# Designing a minibinder for ribosomal protein uS8

The target is small ribosomal subunit protein uS8 from the Microgenomates group.

Target sequence: MFVVWQTTRVHPPFWRMPVVFPRTCCKRRTAGSDESEFLKGDMTDTIADMITRLRNGYAAHKTTVDMPHSKQKEAIGRLLEKEQYIEKLEVTGEGVEKALVLSLKYTEKRPVLTGIVRLSKPGLRKYSPANRIPRSLGGYGLTIVSTSMGIMSDKEAKKKGVGGELLCSVW

Starting binder sequence: VNDLLDEGELSEELREFFRRLLSELREYIDPDDPDDMEWLLQVFENPRIKENFRKKRSPEEYERFIELLRRRIEELKRRQQ

Predicted starting complex, target first:
């Protein structure tokens, strides 16, 4: 029986939670309503909702995640697809049932998207001119910026000489 | 942290990069915790990041950086004994 630190049904260690850092014990607060946490995310910060759904999907080793559509989420997803952090992004449905479906990307059974954090939040927006856009992971990741020319990568924003709101940092 | 940077096998530029990286990540990782350093190693072993690093610097510098991280992890594990 002993042979059996067999780690028999390996659940991902806490360090495999790609959007939450290992030292942060992130429990959902049940501040009065469990399901309304999703609804509040939809009403208040749709990008944080997208990040949470991506994190949960990777933690559960899903092949796809879906979320309600928004133009910002679609633009972020297209950029993640272009940078090969996800396999693809699809738009389904119409009207109020319009949704995004993101096919999650894995290499050697590891998530390609290793981390994603929200930079600019409701109540604390973060902006940067083109020459001071912070690098993600020392330049090896991706900083997503919302500019007057659209949502783009930090590299593209610097090339075009435009600054904007720092949406999230990806690696 | 400073003793990590005294490996002598890294270029001065790569050591400065590592110092800045740890400063950038200080809210998220503890460079004296082997589990956090193991997480950082896995980030740089991600194929997308590995290829970006190798293109920007060199395959040789990548391997030295990975070896630095591994040696730091082993040293931290010994200290926890």
């Amino acid at each position: 029986m002993f042979v059996v630190w067999q780690t028999t049904r390996v659940h991902p260690p806490f360090w495999r939670m790609p959007v939450v850092f290992p030292r942060t014990c992130c429990k959902r607060r049940t501040a009065g309503s469990d399901e309304s946490e999703f609804l509040k995310g939809d009403m208040t910060d749709t990008i944080a909702d997208m990040i949470t759904r991506l994190r949960n999907g990777y933690a559960a080793h899903k092949t796809t995640v879906d979320m309600p559509h928004s133009k910002q989420k679609e633009a972020i997803g297209r950029l993640l697809e272009k940078e090969q952090y996800i396999e693809k992004l699809e738009v389904t449905g119409e009207g109020v049932e319009k949704a995004l479906v993101l096919s999650l990307k894995y290499t050697e059974k590891r998530p390609v998207l290793t981390g994603i954090v929200r930079l600019s939040k409701p109540g604390l927006r973060k902006y940067s001119p083109a020459n001071r856009i912070p690098r993600s992971l020392g330049g090896y990741g991706l900083t997503i910026v919302s500019t007057s020319m659209g949502i783009m990568s930090d590299k593209e924003a610097k090339k075009k000489g435009v600054g904007g709101e720092l949406l999230c940092s990806v690696w | 942290v400073n003793d990590l940077l005294d490996e002598g096998e890294l270029s001065e530029e790569l050591r400065e990069f590592f110092r800045r990286l740890l400063s950038e990540l200080r809210e998220y990782i503890d460079p004296d915790d082997p589990d956090d350093m193991e997480w950082l190693l896995q980030v740089f072993e991600n194929p997308r990041i590995k290829e970006n690093f190798r293109k920007k610097r060199s395959p040789e510098e990548y391997e030295r950086f990975i070896e630095l991280l591994r040696r730091r992890i082993e040293e931290l594990k010994r200290r926890q004994q």

Every structure and binding effect described here is inferred by computation, not measured.

## Along the target's 135–140 loop

What follows from changing the binder's F to G at position 17 and E to K at position 24? F17 rests against target G138 and Y140, while E24 hydrogen-bonds to the target backbone at L137 and G138.

Result: The design scores below the starting binder, which remains the reference, the best design so far. No reliable binding pose emerges, and neither change can be singled out.

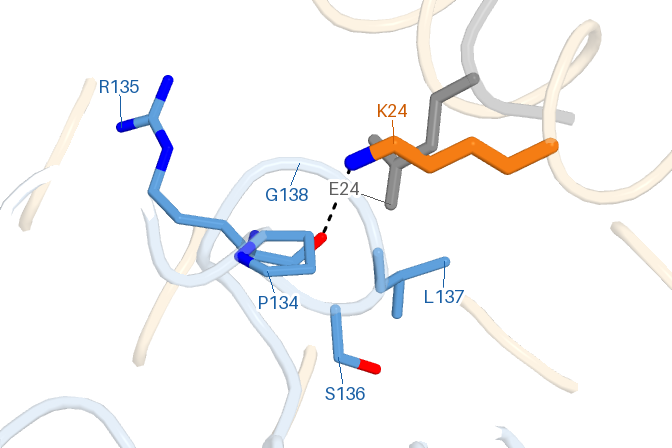
E to K at position 24 near target L137 and G138, with the old side chain gray, the new orange and target residues blue. Dashes in these pictures mark polar contacts in a single prediction; the text follows the consensus of the predictions, so the two can differ.

Binder R57 hydrogen-bonds to target Y140. What does R to H at position 57 do?

Result: The modelled interaction gets weaker, and the binder's placement is uncertain. Histidine may be too short to keep that bond.

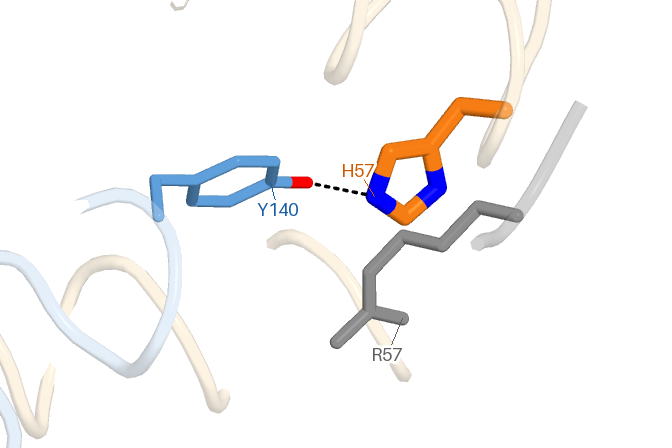
R to H at position 57 beside target Y140.

## The binder's second and third helices

Binder W39 touches target W15, F21, P22 and W171; binder R48 salt-bridges target E83 and hydrogen-bonds to Y85. How do W to H at position 39 and R to F at position 48 fare?

Result: This design is predicted to bind more tightly and becomes the reference. The binder shifts, placing H39 against target R16 and P18, and F48 against target Q84, Y85 and V112. The latter patch may suit a nonpolar ring, though either change could be responsible.

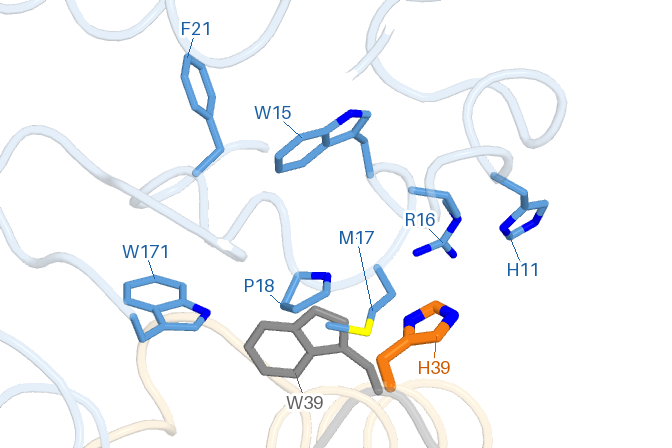
W to H at position 39 among target W15, R16, P18 and W171.

What about N to T at position 46, where asparagine hydrogen-bonds to target T114 and the P111 backbone?

Result: It scores about level with the reference and is not kept. Threonine leans against target T114 instead, suggesting those bonds are dispensable.

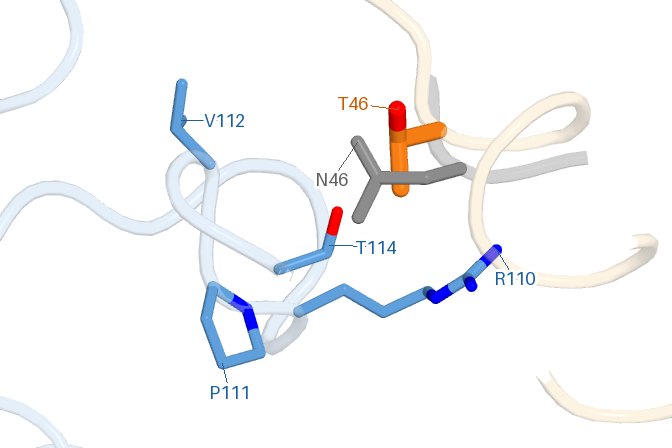
N to T at position 46 near target P111 and T114.

Binder N52 only grazes target Y140. What comes of N to R at position 52?

Result: The modelled interaction gets stronger, and the change is kept. In a shifted pose, arginine salt-bridges target E83 and hydrogen-bonds to Y85 and the Y140 backbone. Its length probably brings these partners within reach.

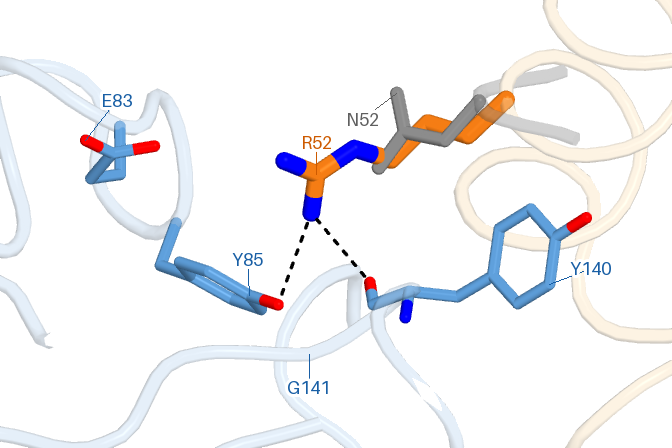
N to R at position 52 with target E83, Y85 and Y140.

## Around target R135, L137 and Y140

Binder R20 lies near the similarly charged target R135. How does R to W at position 20 compare?

Result: It scores far below the reference. Tryptophan contacts target G138, but binder E24 loses its salt bridge to target R135. Disruption by the bulky ring may outweigh any relief from repulsion.

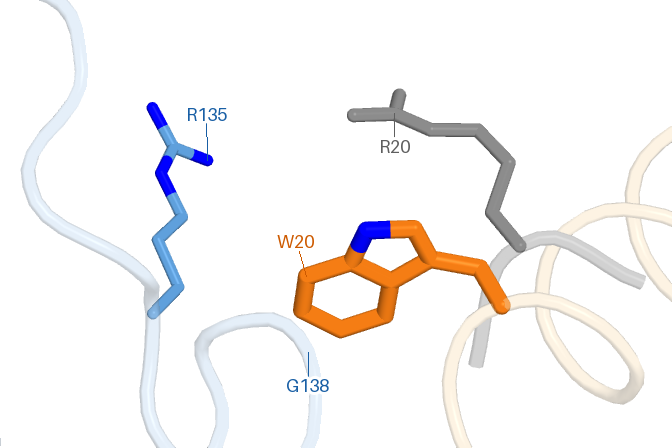
R to W at position 20 near target R135 and G138.

What happens with L to Y at position 21, D to P at position 30 and K to N at position 56? L21 touches target L137, D30 has no lasting contact, and K56 lies against target Y140.

Result: Predicted binding is much weaker, with no dependable pose. Tyrosine might crowd target L137, but the changes cannot be separated.

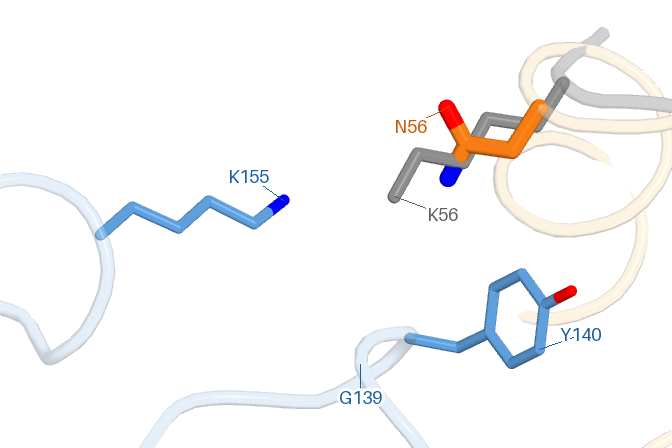
K to N at position 56 near target G139, Y140 and K155.

Binder R20 sits near target R135, I49 touches target L137, and R57 hydrogen-bonds to target Y140. What of R to A at position 20, I to V at position 49 and R to H at position 57?

Result: The design scores far below the reference and cannot be placed reliably. H57 is a plausible contributor, having lowered the score alone.

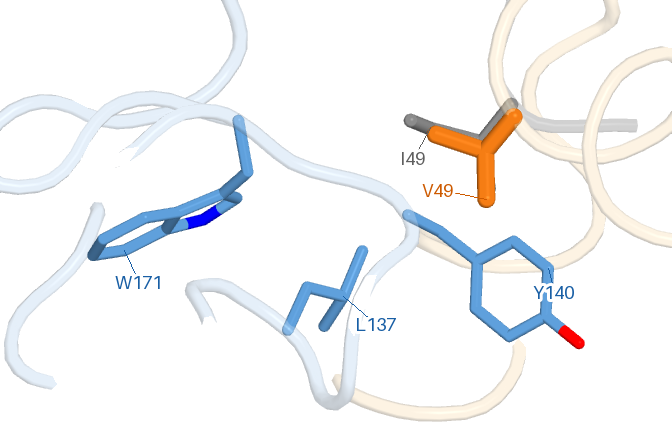
I to V at position 49 near target L137, Y140 and W171.

How do I to M at position 29 and K to R at position 56 fare? I29 touches target W15, and K56 meets target Y140 near K155.

Result: Scoring above the reference, this design replaces it. M29 has no lasting contact, and binder R52 loses its salt bridge. R56 stays against target Y140 and adds a hydrogen bond to the G139 backbone, a possible benefit, though neither change is tested alone.

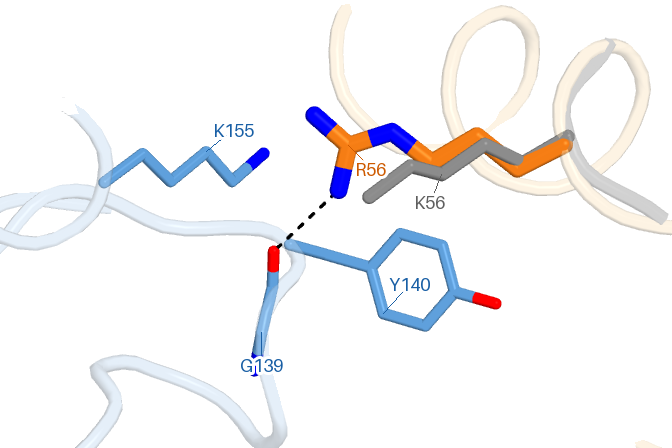
K to R at position 56 near target G139, Y140 and K155.

## The target's 107–110 loop and the L137 patch

Binder E27 has no steady partner, while P47 nestles against target T107, E108 and R110. What follows from E to I at position 27 and P to Y at position 47?

Result: The modelled interaction gets much weaker, leaving no trustworthy pose. Proline's compact, rigid ring may suit the start of this helix.

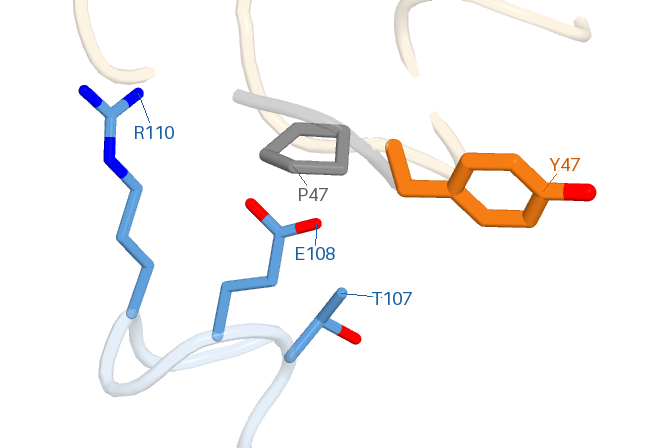
P to Y at position 47 beside target T107, E108 and R110.

What do E to P at position 24 and L to E at position 40 do? E24 brushes target R135 and G138, and L40 brushes target L137.

Result: The design is predicted to bind much more weakly. The pose shifts, P24 holds no contact, E40 only grazes target L137, and binder L21 loses that residue. Proline may distort the first helix, and a charge may be unwelcome beside leucine.

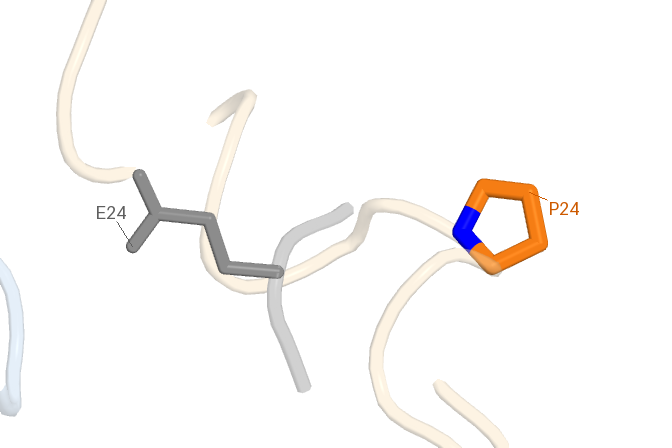
E to P at position 24, with the old binder overlaid on the new pose and no target residue close enough to draw.

Binder L21 contacts target L137, E24 skims target R135 and G138, and P47 meets the target's 107–110 loop. What about L to R at position 21, E to T at position 24 and P to S at position 47?

Result: Together they score far below the reference, without a convincing pose. A charge in nonpolar surroundings or the loss of proline could explain this.

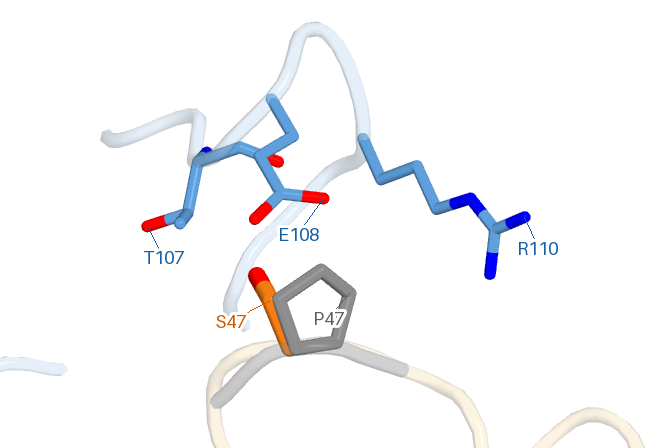
P to S at position 47, overlaid on the reference pose near target T107, E108 and R110.

How do E to N at position 24 and F to I at position 44 compare? E24 lightly touches target R135 and G138, while F44 presses against target L137.

Result: Much weaker binding is predicted. The binder shifts, N24 has no steady partner, and I44 still meets target L137. These contacts do not clearly explain the drop.

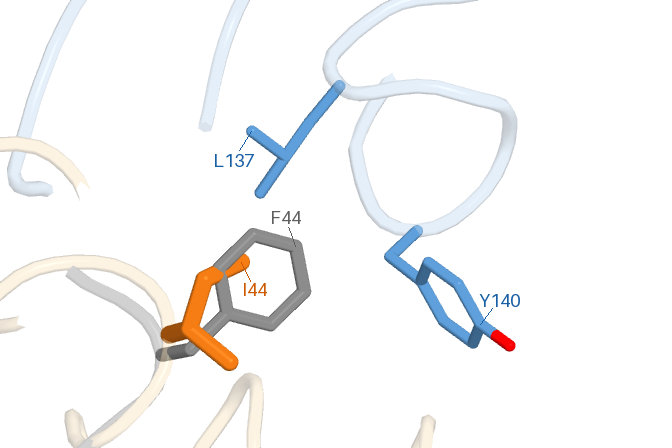
F to I at position 44 beside target L137 and Y140.

## Around target T114 and W171

Binder V43 and I49 touch target L137, V43 also meets target W171, and N46 contacts target P111 and T114. What comes of V to T at position 43, N to T at position 46 and I to M at position 49?

Result: The modelled interaction gets stronger, and all three are kept. T43 hydrogen-bonds to target T114, M49 reaches target Y140 and W171, and T46 makes only glancing contacts. Binder Y28 and M29 also gain contact with target W171. Since T46 alone was neutral earlier, the hydroxyl at 43 or the flexible methionine seems the likelier cause.

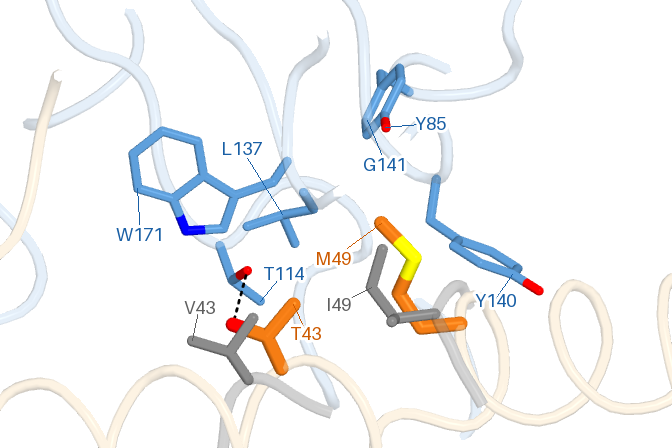
V to T at position 43 and I to M at position 49 among target T114, L137, Y140 and W171.

## The rim and the binder's body

What happens with F to G at position 17, D to V at position 33 and D to E at position 36? F17 touches target Y140, D33 has no regular partner, and D36 contacts target W15 and salt-bridges R16.

Result: The design scores far below the reference. None of the new residues holds a target contact, so the lost ring packing and salt bridge may both matter.

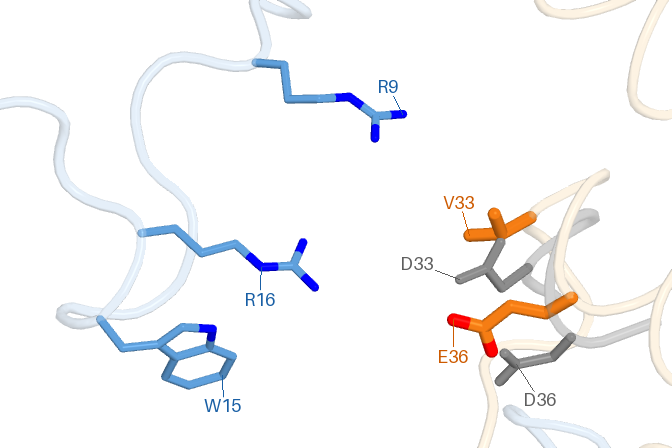
D to E at position 36 and D to V at position 33 near target R9, W15 and R16.

Binder E27 now salt-bridges target K126. What does E to L at position 27 do?

Result: Predicted to bind more tightly, this design becomes the reference. Leucine settles against target L119 and P134, while binder H39 loses contact with target W15. Covering this nonpolar patch is probably worth more than the salt bridge.

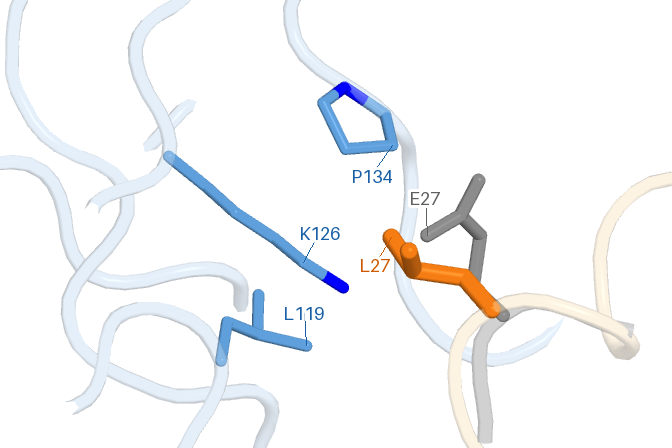
E to L at position 27 with target L119, K126 and P134.

Binder L40 and F44 both touch target L137, and F44 also meets target Y140. What of L to N at position 40 and F to H at position 44?

Result: The modelled interaction gets far weaker, and the pose is unresolved. Polar side chains probably suit this hydrophobic patch poorly.

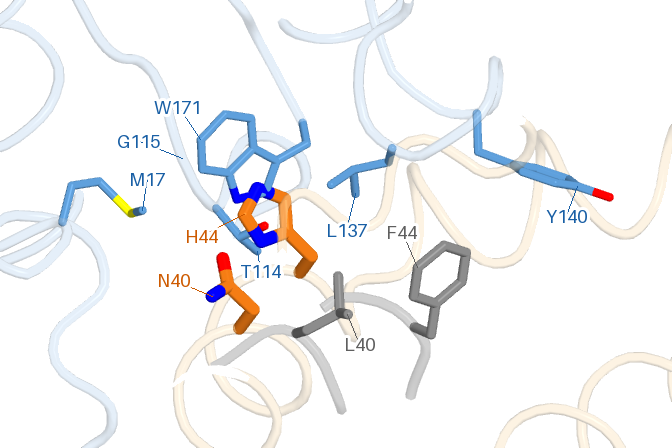
L to N at position 40 and F to H at position 44, overlaid on the reference pose near target L137, Y140 and W171.

How do F to Y at position 18 and I to V at position 73 fare? Neither original residue steadily contacts the target.

Result: Predicted binding is essentially unchanged, and the reference stays. Both new residues also lack lasting target contacts, which probably explains the tie.

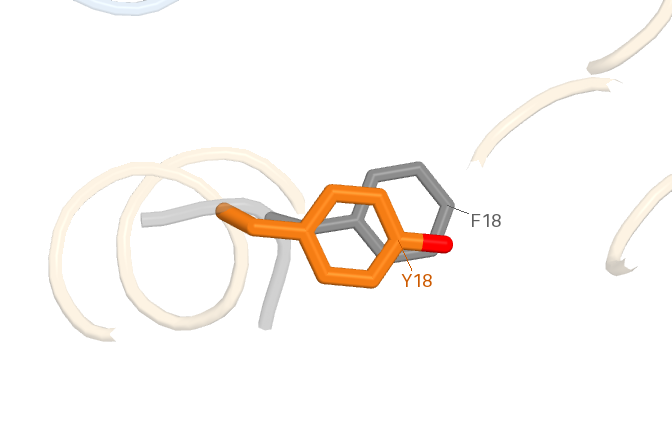
F to Y at position 18, with no target residue close enough to draw.

## The interface as a whole

The best design is the reference that introduced L27, and it scores far above the start, with a confidently predicted interface. It also carries M29, H39, T43, T46, F48, M49, R52 and R56.

Final sequence: VNDLLDEGELSEELREFFRRLLSELRLYMDPDDPDDMEHLLQTFETPFMKERFRKRRSPEEYERFIELLRRRIEELKRRQQ

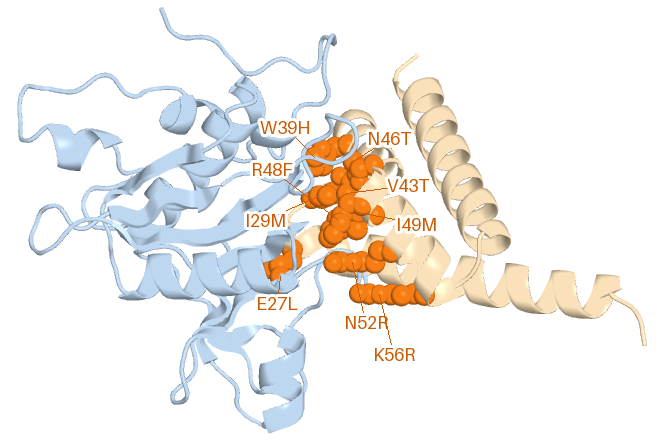
The final complex, with the target pale blue, the binder pale orange and changed side chains as orange spheres.

The predictions favor a hydrophobic cradle around target L137 and Y140, built from binder F17, L21, L40, F44, M49 and F53. Long hydrogen-bond donors line its edge, with arginines at binder positions 52, 56 and 57 reaching target Y85, G139 and Y140. Binder Y28, M29, H39 and T43 cover target W171, and the small, polar T43 also bonds to target T114. Further out, the favored binder residues are nonpolar: L27 against target L119 and P134, F48 against target Y85 and V112, and P47 against the target's 107–110 loop.

Single changes support leucine at binder position 27 and arginine at 52, and argue against tryptophan at 20 and histidine at 57. Less certainly, because the changes came in groups, the predictions favor keeping binder E24, F44 and P47, and avoiding glycine at 17 and polar or charged side chains at 21 and 40.